Changing a minibinder against a probable oxidoreductase from Nonlabens ulvanivorans

The surface that the binder covered on this probable oxidoreductase from Nonlabens ulvanivorans comprised an exposed strand edge, a largely hydrophobic patch beside it, and a neighbouring loop and helix.

Target sequence: MKKIIYILAAIAVLSCKESENKALEKEVVQVVAQDATIEITPILTDSISVRALDYGNGNYWYAGSKGSYGSIDVTTGSPTRGLIKLNEDEDVEFRSIATTSNYTYILTAGNPALIYKIAHKDGAVEHVYTEVEERVFYDSMKFWNDDEGIAMGDPMGGCFSIIKTYDGGKTWGETSMYRITRFCSR

Starting 93-residue minibinder: SPYRLPVALNYEKGGKPISDFAEIKVSAELLDIVLKALEEFSKLETEEEQEKFIEYMEEVAKKINPALNELVELFKKHKGAKIWMVDDEEIPD

Modelled complex:
Amino acid sequence: MKKIIYILAAIAVLSCKESENKALEKEVVQVVAQDATIEITPILTDSISVRALDYGNGNYWYAGSKGSYGSIDVTTGSPTRGLIKLNEDEDVEFRSIATTSNYTYILTAGNPALIYKIAHKDGAVEHVYTEVEERVFYDSMKFWNDDEGIAMGDPMGGCFSIIKTYDGGKTWGETSMYRITRFCSR
Amino acid sequence: SPYRLPVALNYEKGGKPISDFAEIKVSAELLDIVLKALEEFSKLETEEEQEKFIEYMEEVAKKINPALNELVELFKKHKGAKIWMVDDEEIPD
Repeated sequence: MKKIIYILAAIAVLSCKESENKALEKEVVQVVAQDATIEITPILTDSISVRALDYGNGNYWYAGSKGSYGSIDVTTGSPTRGLIKLNEDEDVEFRSIATTSNYTYILTAGNPALIYKIAHKDGAVEHVYTEVEERVFYDSMKFWNDDEGIAMGDPMGGCFSIIKTYDGGKTWGETSMYRITRFCSR
Repeated sequence: SPYRLPVALNYEKGGKPISDFAEIKVSAELLDIVLKALEEFSKLETEEEQEKFIEYMEEVAKKINPALNELVELFKKHKGAKIWMVDDEEIPD
């Protein structure tokens, strides 16, 4: 089964009919060979399980399993590390991250859906959203600007879960357009 | 100017989770190839499959652009890894 995938992956370069591939390869090489570069710079190695990654304000921001989150200064490699626990026996799994000018937001994968707002200036963490629903699941979050953002994920009982903020993540709520998610699981 | 791709390469060493953070600067002409290669490498289930993919990428570098050898070396160092990138998925209406 995986052999077919490798064969298909080779078709674009190696396994097509030779005259057709030769002409295509020359054209592709000419287009791409112009001054194109790749540089890979190691930043940091750390003992974490990352599930969400973002960049903003000179830092890489991350969140992952067991309540772990943090930042890495892209110039110095200097990390900050944080841990969020609901209680001593309860683990939190982050899946979504978004970064604005002064804040990074992290959101859990499933029930309960929790958003934490992290200040870039001093690392202060504020819990800004809770949703306790059996099938809630958010897997993406982003902001258009410092004030307006959205989180979205898999349907709860066959309906989409969508929340928005208009005030920099201080409050989050369903939009009127997406309220119909309540009708799909009756 | 080149695109900047922050990546986290997640693997295990001695039973402990490790994340290597790196920045890939890539010219626009190679961006799609690099993104696809990172995705395909991360999907592979075994180190043997990843070794075969590395050999394939060596041939791609020879035929397309030798700058791709930088990516080949990254993969060689990170056999067994899953790769996380900044993801800007479209949100369905």

The binder's second strand paired with that edge, its first and third strands lay over the patch, and its helices gathered around target Ile38 and Ile40. All structures were modelled, and each change's effect on binding was computed rather than measured. Every candidate was made from the best design so far, called the parent. Residues below are the binder's unless marked as the target's.

1. The first candidate carried Glu23→His + Glu49→Val. Glu23, on the second strand, paired with the backbone of target Thr41 and hydrogen-bonded to target Tyr60; Glu49, in the second helix, had no steady target contact. The pair was predicted to be neutral, and the parent stayed. His23 preserved those bonds, probably substituting adequately, while Val49 remained off the interface.

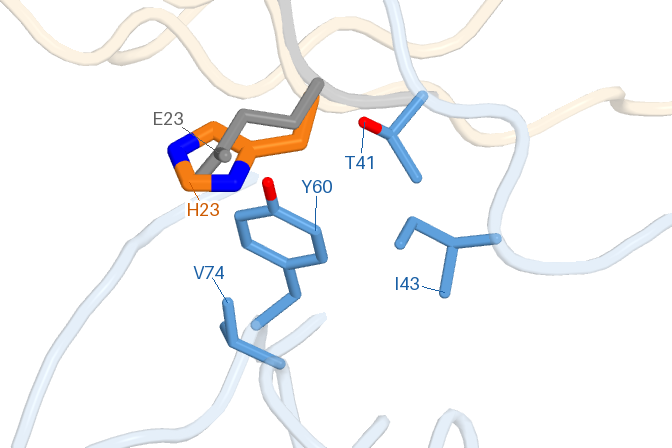
Glu23→His near target Thr41, Ile43 and Tyr60, with the old side chain gray, the new one orange and target residues blue. Only one of the repeated predictions is pictured each time, with dashes for its possible hydrogen bonds; some don't hold up in repeat predictions, and the text doesn't count them.

2. Asp87→Ile replaced a third-strand residue with no lasting hold on the target. Predicted binding was stronger, and this became the parent. Ile87 made no steady contact either, so the contacts did not explain the gain, although isoleucine generally suits strands better than aspartate does.

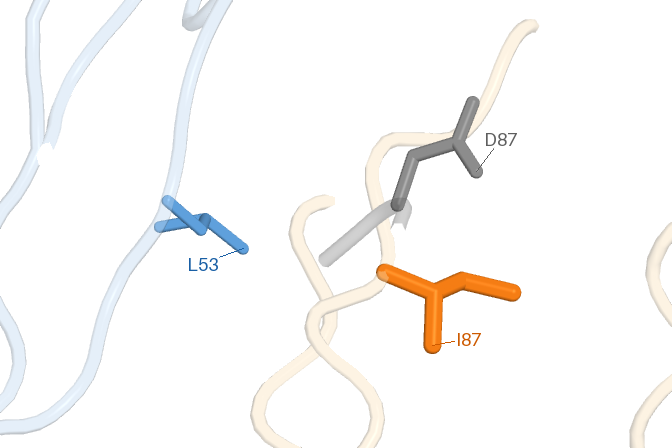
Asp87→Ile near target Leu53, with the old binder laid onto the new pose.

3. Pro6→Leu + Ala8→Leu changed first-strand residues that rested on target Tyr60 and Val50, respectively. The candidate was less likely to bind, by the model, and was dropped. The leucines kept those partners, but the binder shifted and Glu23 lost its hydrogen bond to target Tyr60. The combined bulk may have crowded the patch.

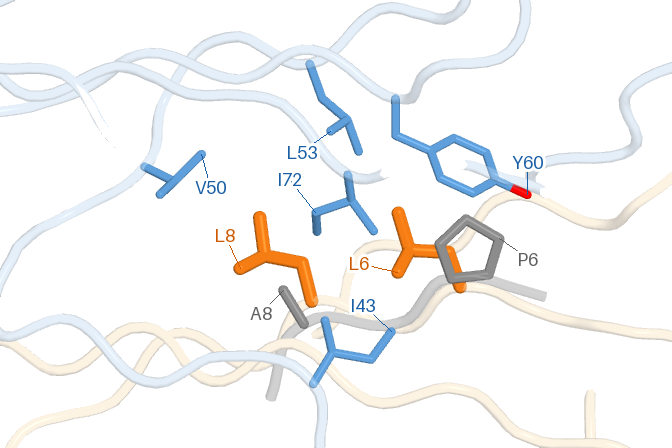
Pro6→Leu + Ala8→Leu beside target Val50, Leu53 and Tyr60.

4. Met85→Ile altered a third-strand residue without a steady target partner. The change was predicted to be harmless but was not retained. Ile85 also found no partner, which probably explained the indifference.

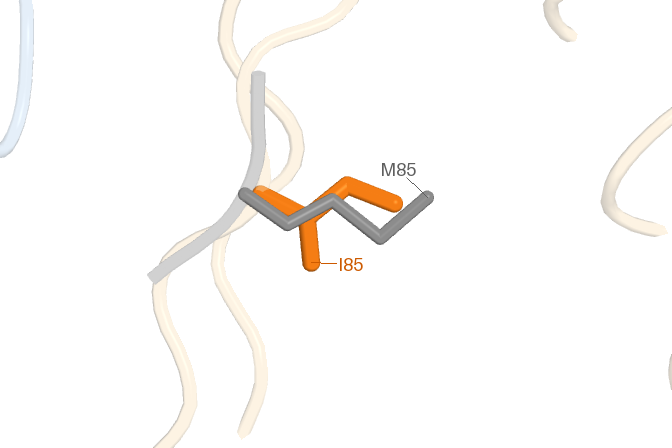
Met85→Ile, with no target residue near enough to draw.

5. Ile33→Met fell in the first helix, where isoleucine only grazed target Ile7. Predicted binding was about the same, and the parent stood. Methionine brushed target Leu14 instead, apparently trading one marginal contact for another.

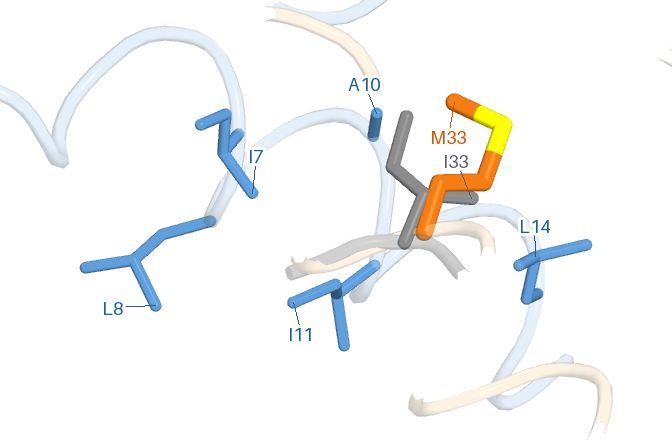
Ile33→Met near target Ile7, Ile11 and Leu14.

6. Next door, Asp32→Trp replaced a residue that lightly touched target Ile4 and Ile5. This was predicted to be deleterious and was discarded. Tryptophan found no stable contact, while Ser19 exchanged packing on target Ile48 for a hydrogen bond to its backbone. An unpartnered aromatic ring may have been costly, but the contacts gave no clear cause.

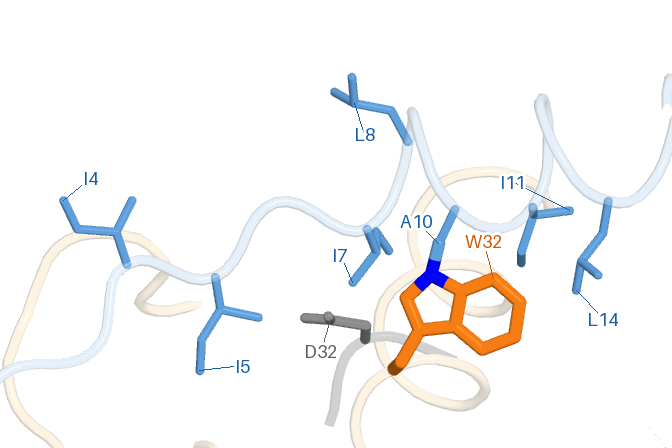
Asp32→Trp near target Ile4, Ile5 and Leu8.

7. Trp84→Glu put a charge on the third strand, where the parent's tryptophan just reached target Ser49. The change was predicted to be neutral and was not adopted. Glu84 lay against target Val50 and Arg51, suggesting that this position did not need a large ring.

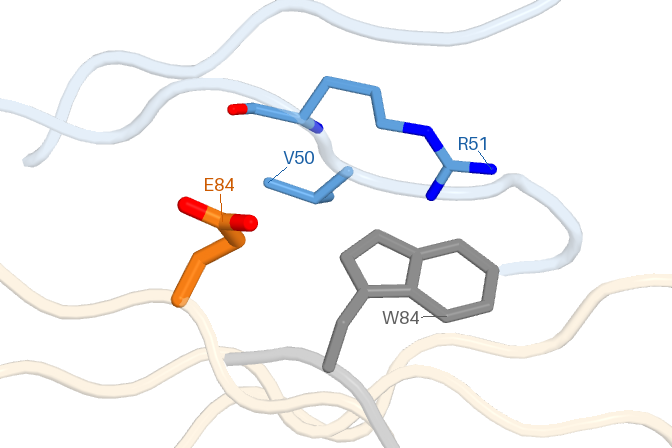
Trp84→Glu beside target Val50 and Arg51, with the old binder laid onto the new pose.

8. Ile24→Ser + Glu70→Asp shortened second-strand Ile24, which leaned on target Ile40, and third-helix Glu70, which covered target Ile38 and Ile40. Predicted binding was far weaker, and the parent remained. The replacements merely skimmed this stretch. Lost burial of the target's isoleucines was the likely cause, though neither change was tested alone.

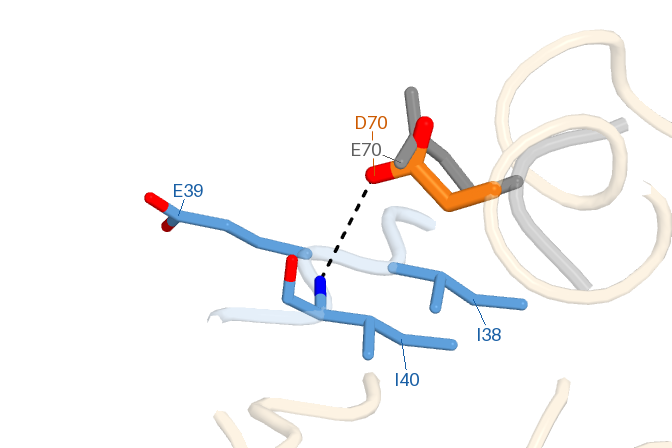
Glu70→Asp beside target Ile38, Glu39 and Ile40.

9. Phe21→Met + Glu23→Asp came next. Phe21 paired with the target's edge and nestled among target Leu44, Val50, Leu53, Tyr62 and Ile72; Glu23 bonded to target Thr41 and Tyr60. The pair was predicted to be harmless, leaving the parent in place. Met21 no longer reached target Leu53 or Ile72, but both positions kept their hydrogen bonds, and the remaining hydrophobic packing apparently sufficed.

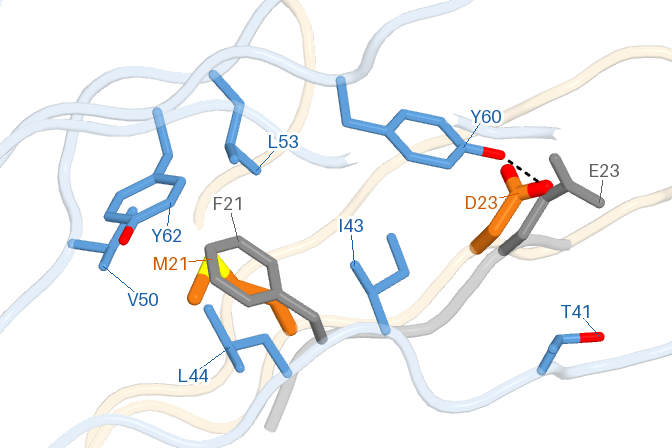
Phe21→Met + Glu23→Asp among target Leu44, Val50, Tyr60 and Tyr62.

10. In Pro6→Leu + Met85→Ile, the proline had touched target Tyr60 and the methionine nothing steadily. The result was a predicted gain and a new parent. The binder shifted, Leu6 met target Leu53 and Tyr60, and Ile85 grazed target Leu53. Since Ile85 alone had been neutral, Leu6 probably contributed, perhaps jointly with it, which cast suspicion on Ala8→Leu in candidate 3.

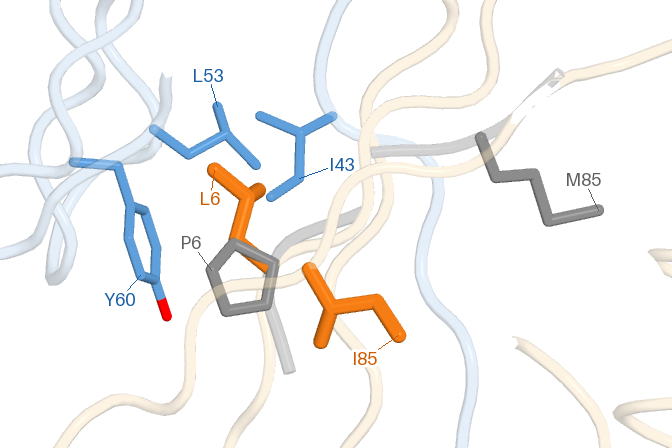
Pro6→Leu + Met85→Ile near target Ile43, Leu53 and Tyr60.

11. Leu6→Val + Lys63→Val trimmed the leucine lying on target Leu53 and Tyr60 and replaced a second-helix lysine that brushed target Leu14. Predicted binding hardly moved, and neither change was kept. Val6 touched target Ile43 and Tyr60, while Val63 had no steady partner. A smaller aliphatic residue seemed adequate at position 6.

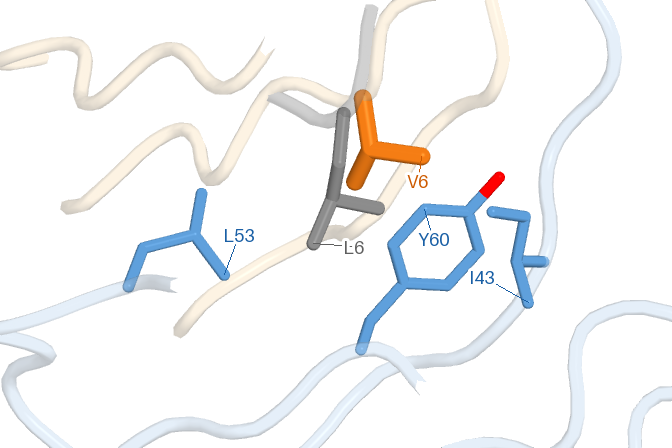
Leu6→Val beside target Ile43, Leu53 and Tyr60.

12. Glu23→Phe + Glu29→Gln removed two charges: Glu23 touched target Ile43 and bonded to target Thr41 and Tyr60, while first-helix Glu29 sat near the like-charged target Asp35. The pair was predicted to be harmful and was set aside. Gln29 met target Ala33; Phe23 kept the strand pairing but could only pack against target Tyr60. The missing hydrogen bond, which histidine and aspartate had preserved, was a plausible cause, though not an isolated one.

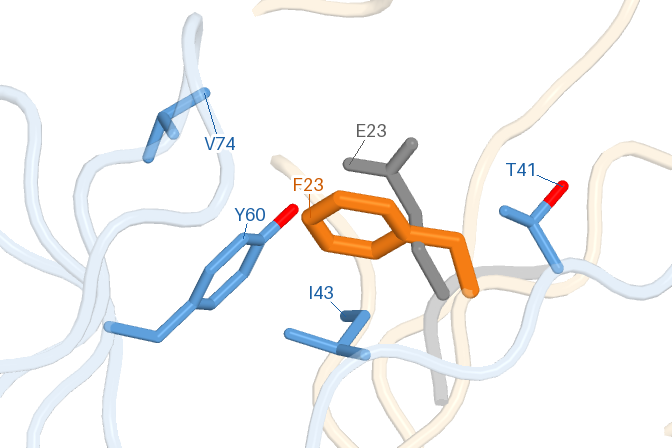
Glu23→Phe near target Thr41, Ile43 and Tyr60.

13. Ala67→Trp enlarged a third-helix residue resting on target Thr37 and Ile38. The candidate was about as likely to bind, by the model, so the parent stayed. Trp67 reached target Val32, Ala36 and Ile38 and hydrogen-bonded to the backbone of target Ala36. However, the binder shifted and Asn65 and Leu68 lost contacts, possibly cancelling any benefit.

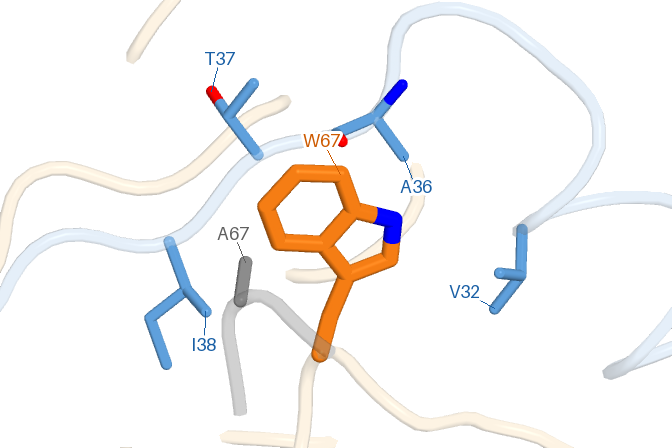
Ala67→Trp among target Val32, Ala36, Thr37 and Ile38.

14. Ser19→Val replaced a second-strand serine that hydrogen-bonded to the backbone of target Asp46, Ile48 and Val50. The change was predicted to be beneficial and was carried forward. Val19 kept the backbone pairing with target Asp46 and Ile48, and packed against them and target Val50. A nonpolar, strand-favoring side chain probably suited this partly hydrophobic loop better than a hydroxyl did.

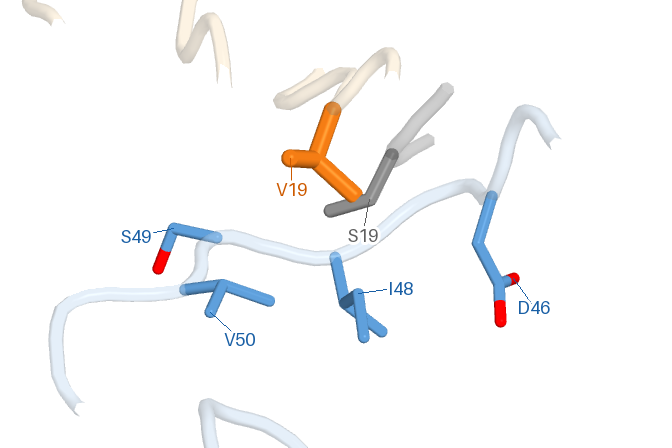
Ser19→Val beside target Asp46, Ile48 and Val50.

15. Ser27→Asn changed a loop residue that lay on target Ala36 and hydrogen-bonded to target Thr37. It was predicted to be neutral and was not retained. Asn27 gave up a side-chain bond to the backbone of target Thr37 but kept the other contacts, which seemed sufficient.

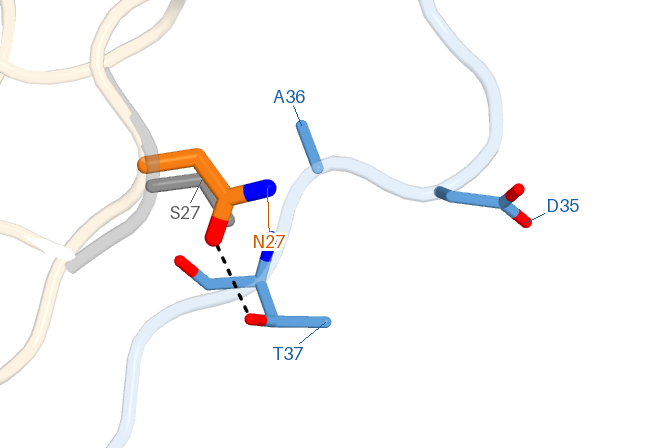
Ser27→Asn near target Asp35, Ala36 and Thr37.

16. Tyr56→Phe removed the hydroxyl from a second-helix residue that bonded to the backbone of target Asn21 and touched target Glu25. Predicted binding was essentially unchanged, and the parent stood. The binder shifted and Phe56 held no steady contact, suggesting that these peripheral interactions mattered little.

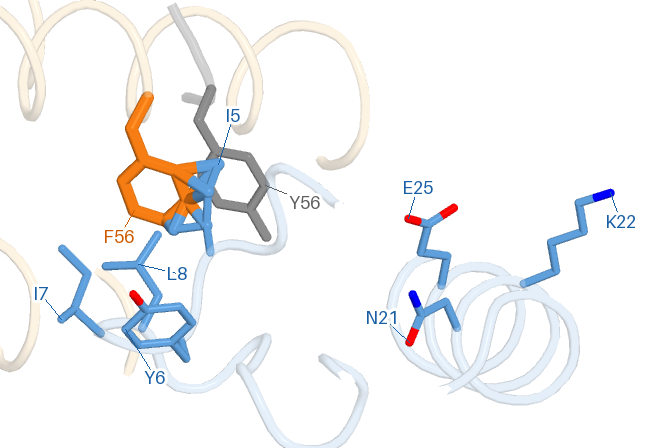
Tyr56→Phe near target Asn21, Lys22 and Glu25.

The best design was candidate 14, carrying Pro6→Leu + Ser19→Val + Met85→Ile + Asp87→Ile. Its predicted binding was far stronger than the starting design's, and its interface was modelled with confidence.

Final sequence: SPYRLLVALNYEKGGKPIVDFAEIKVSAELLDIVLKALEEFSKLETEEEQEKFIEYMEEVAKKINPALNELVELFKKHKGAKIWIVIDEEIPD

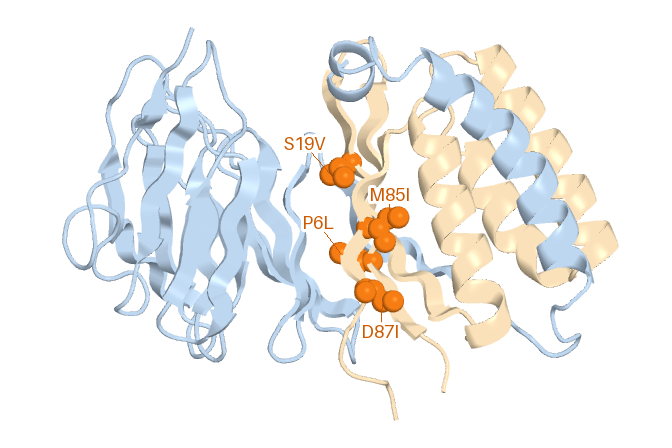
The final complex, with the target pale blue, the binder pale orange and the changed side chains as orange spheres.

Overall, the predictions favored a binder strand, positions 19 to 25, paired with the target's edge and supported by nonpolar packing. That meant valine at 19, a sizeable hydrophobic residue at 21, and a side chain at 23 able to hydrogen-bond to target Tyr60. On the neighbouring strands they favored an aliphatic residue at 6 alongside Ile85, probably a small one at 8, and isoleucine at 87. They argued against tryptophan at 32, leucines at both 6 and 8, probably phenylalanine at 23 and, above all, shortening Ile24 and Glu70 together where they covered target Ile38 and Ile40.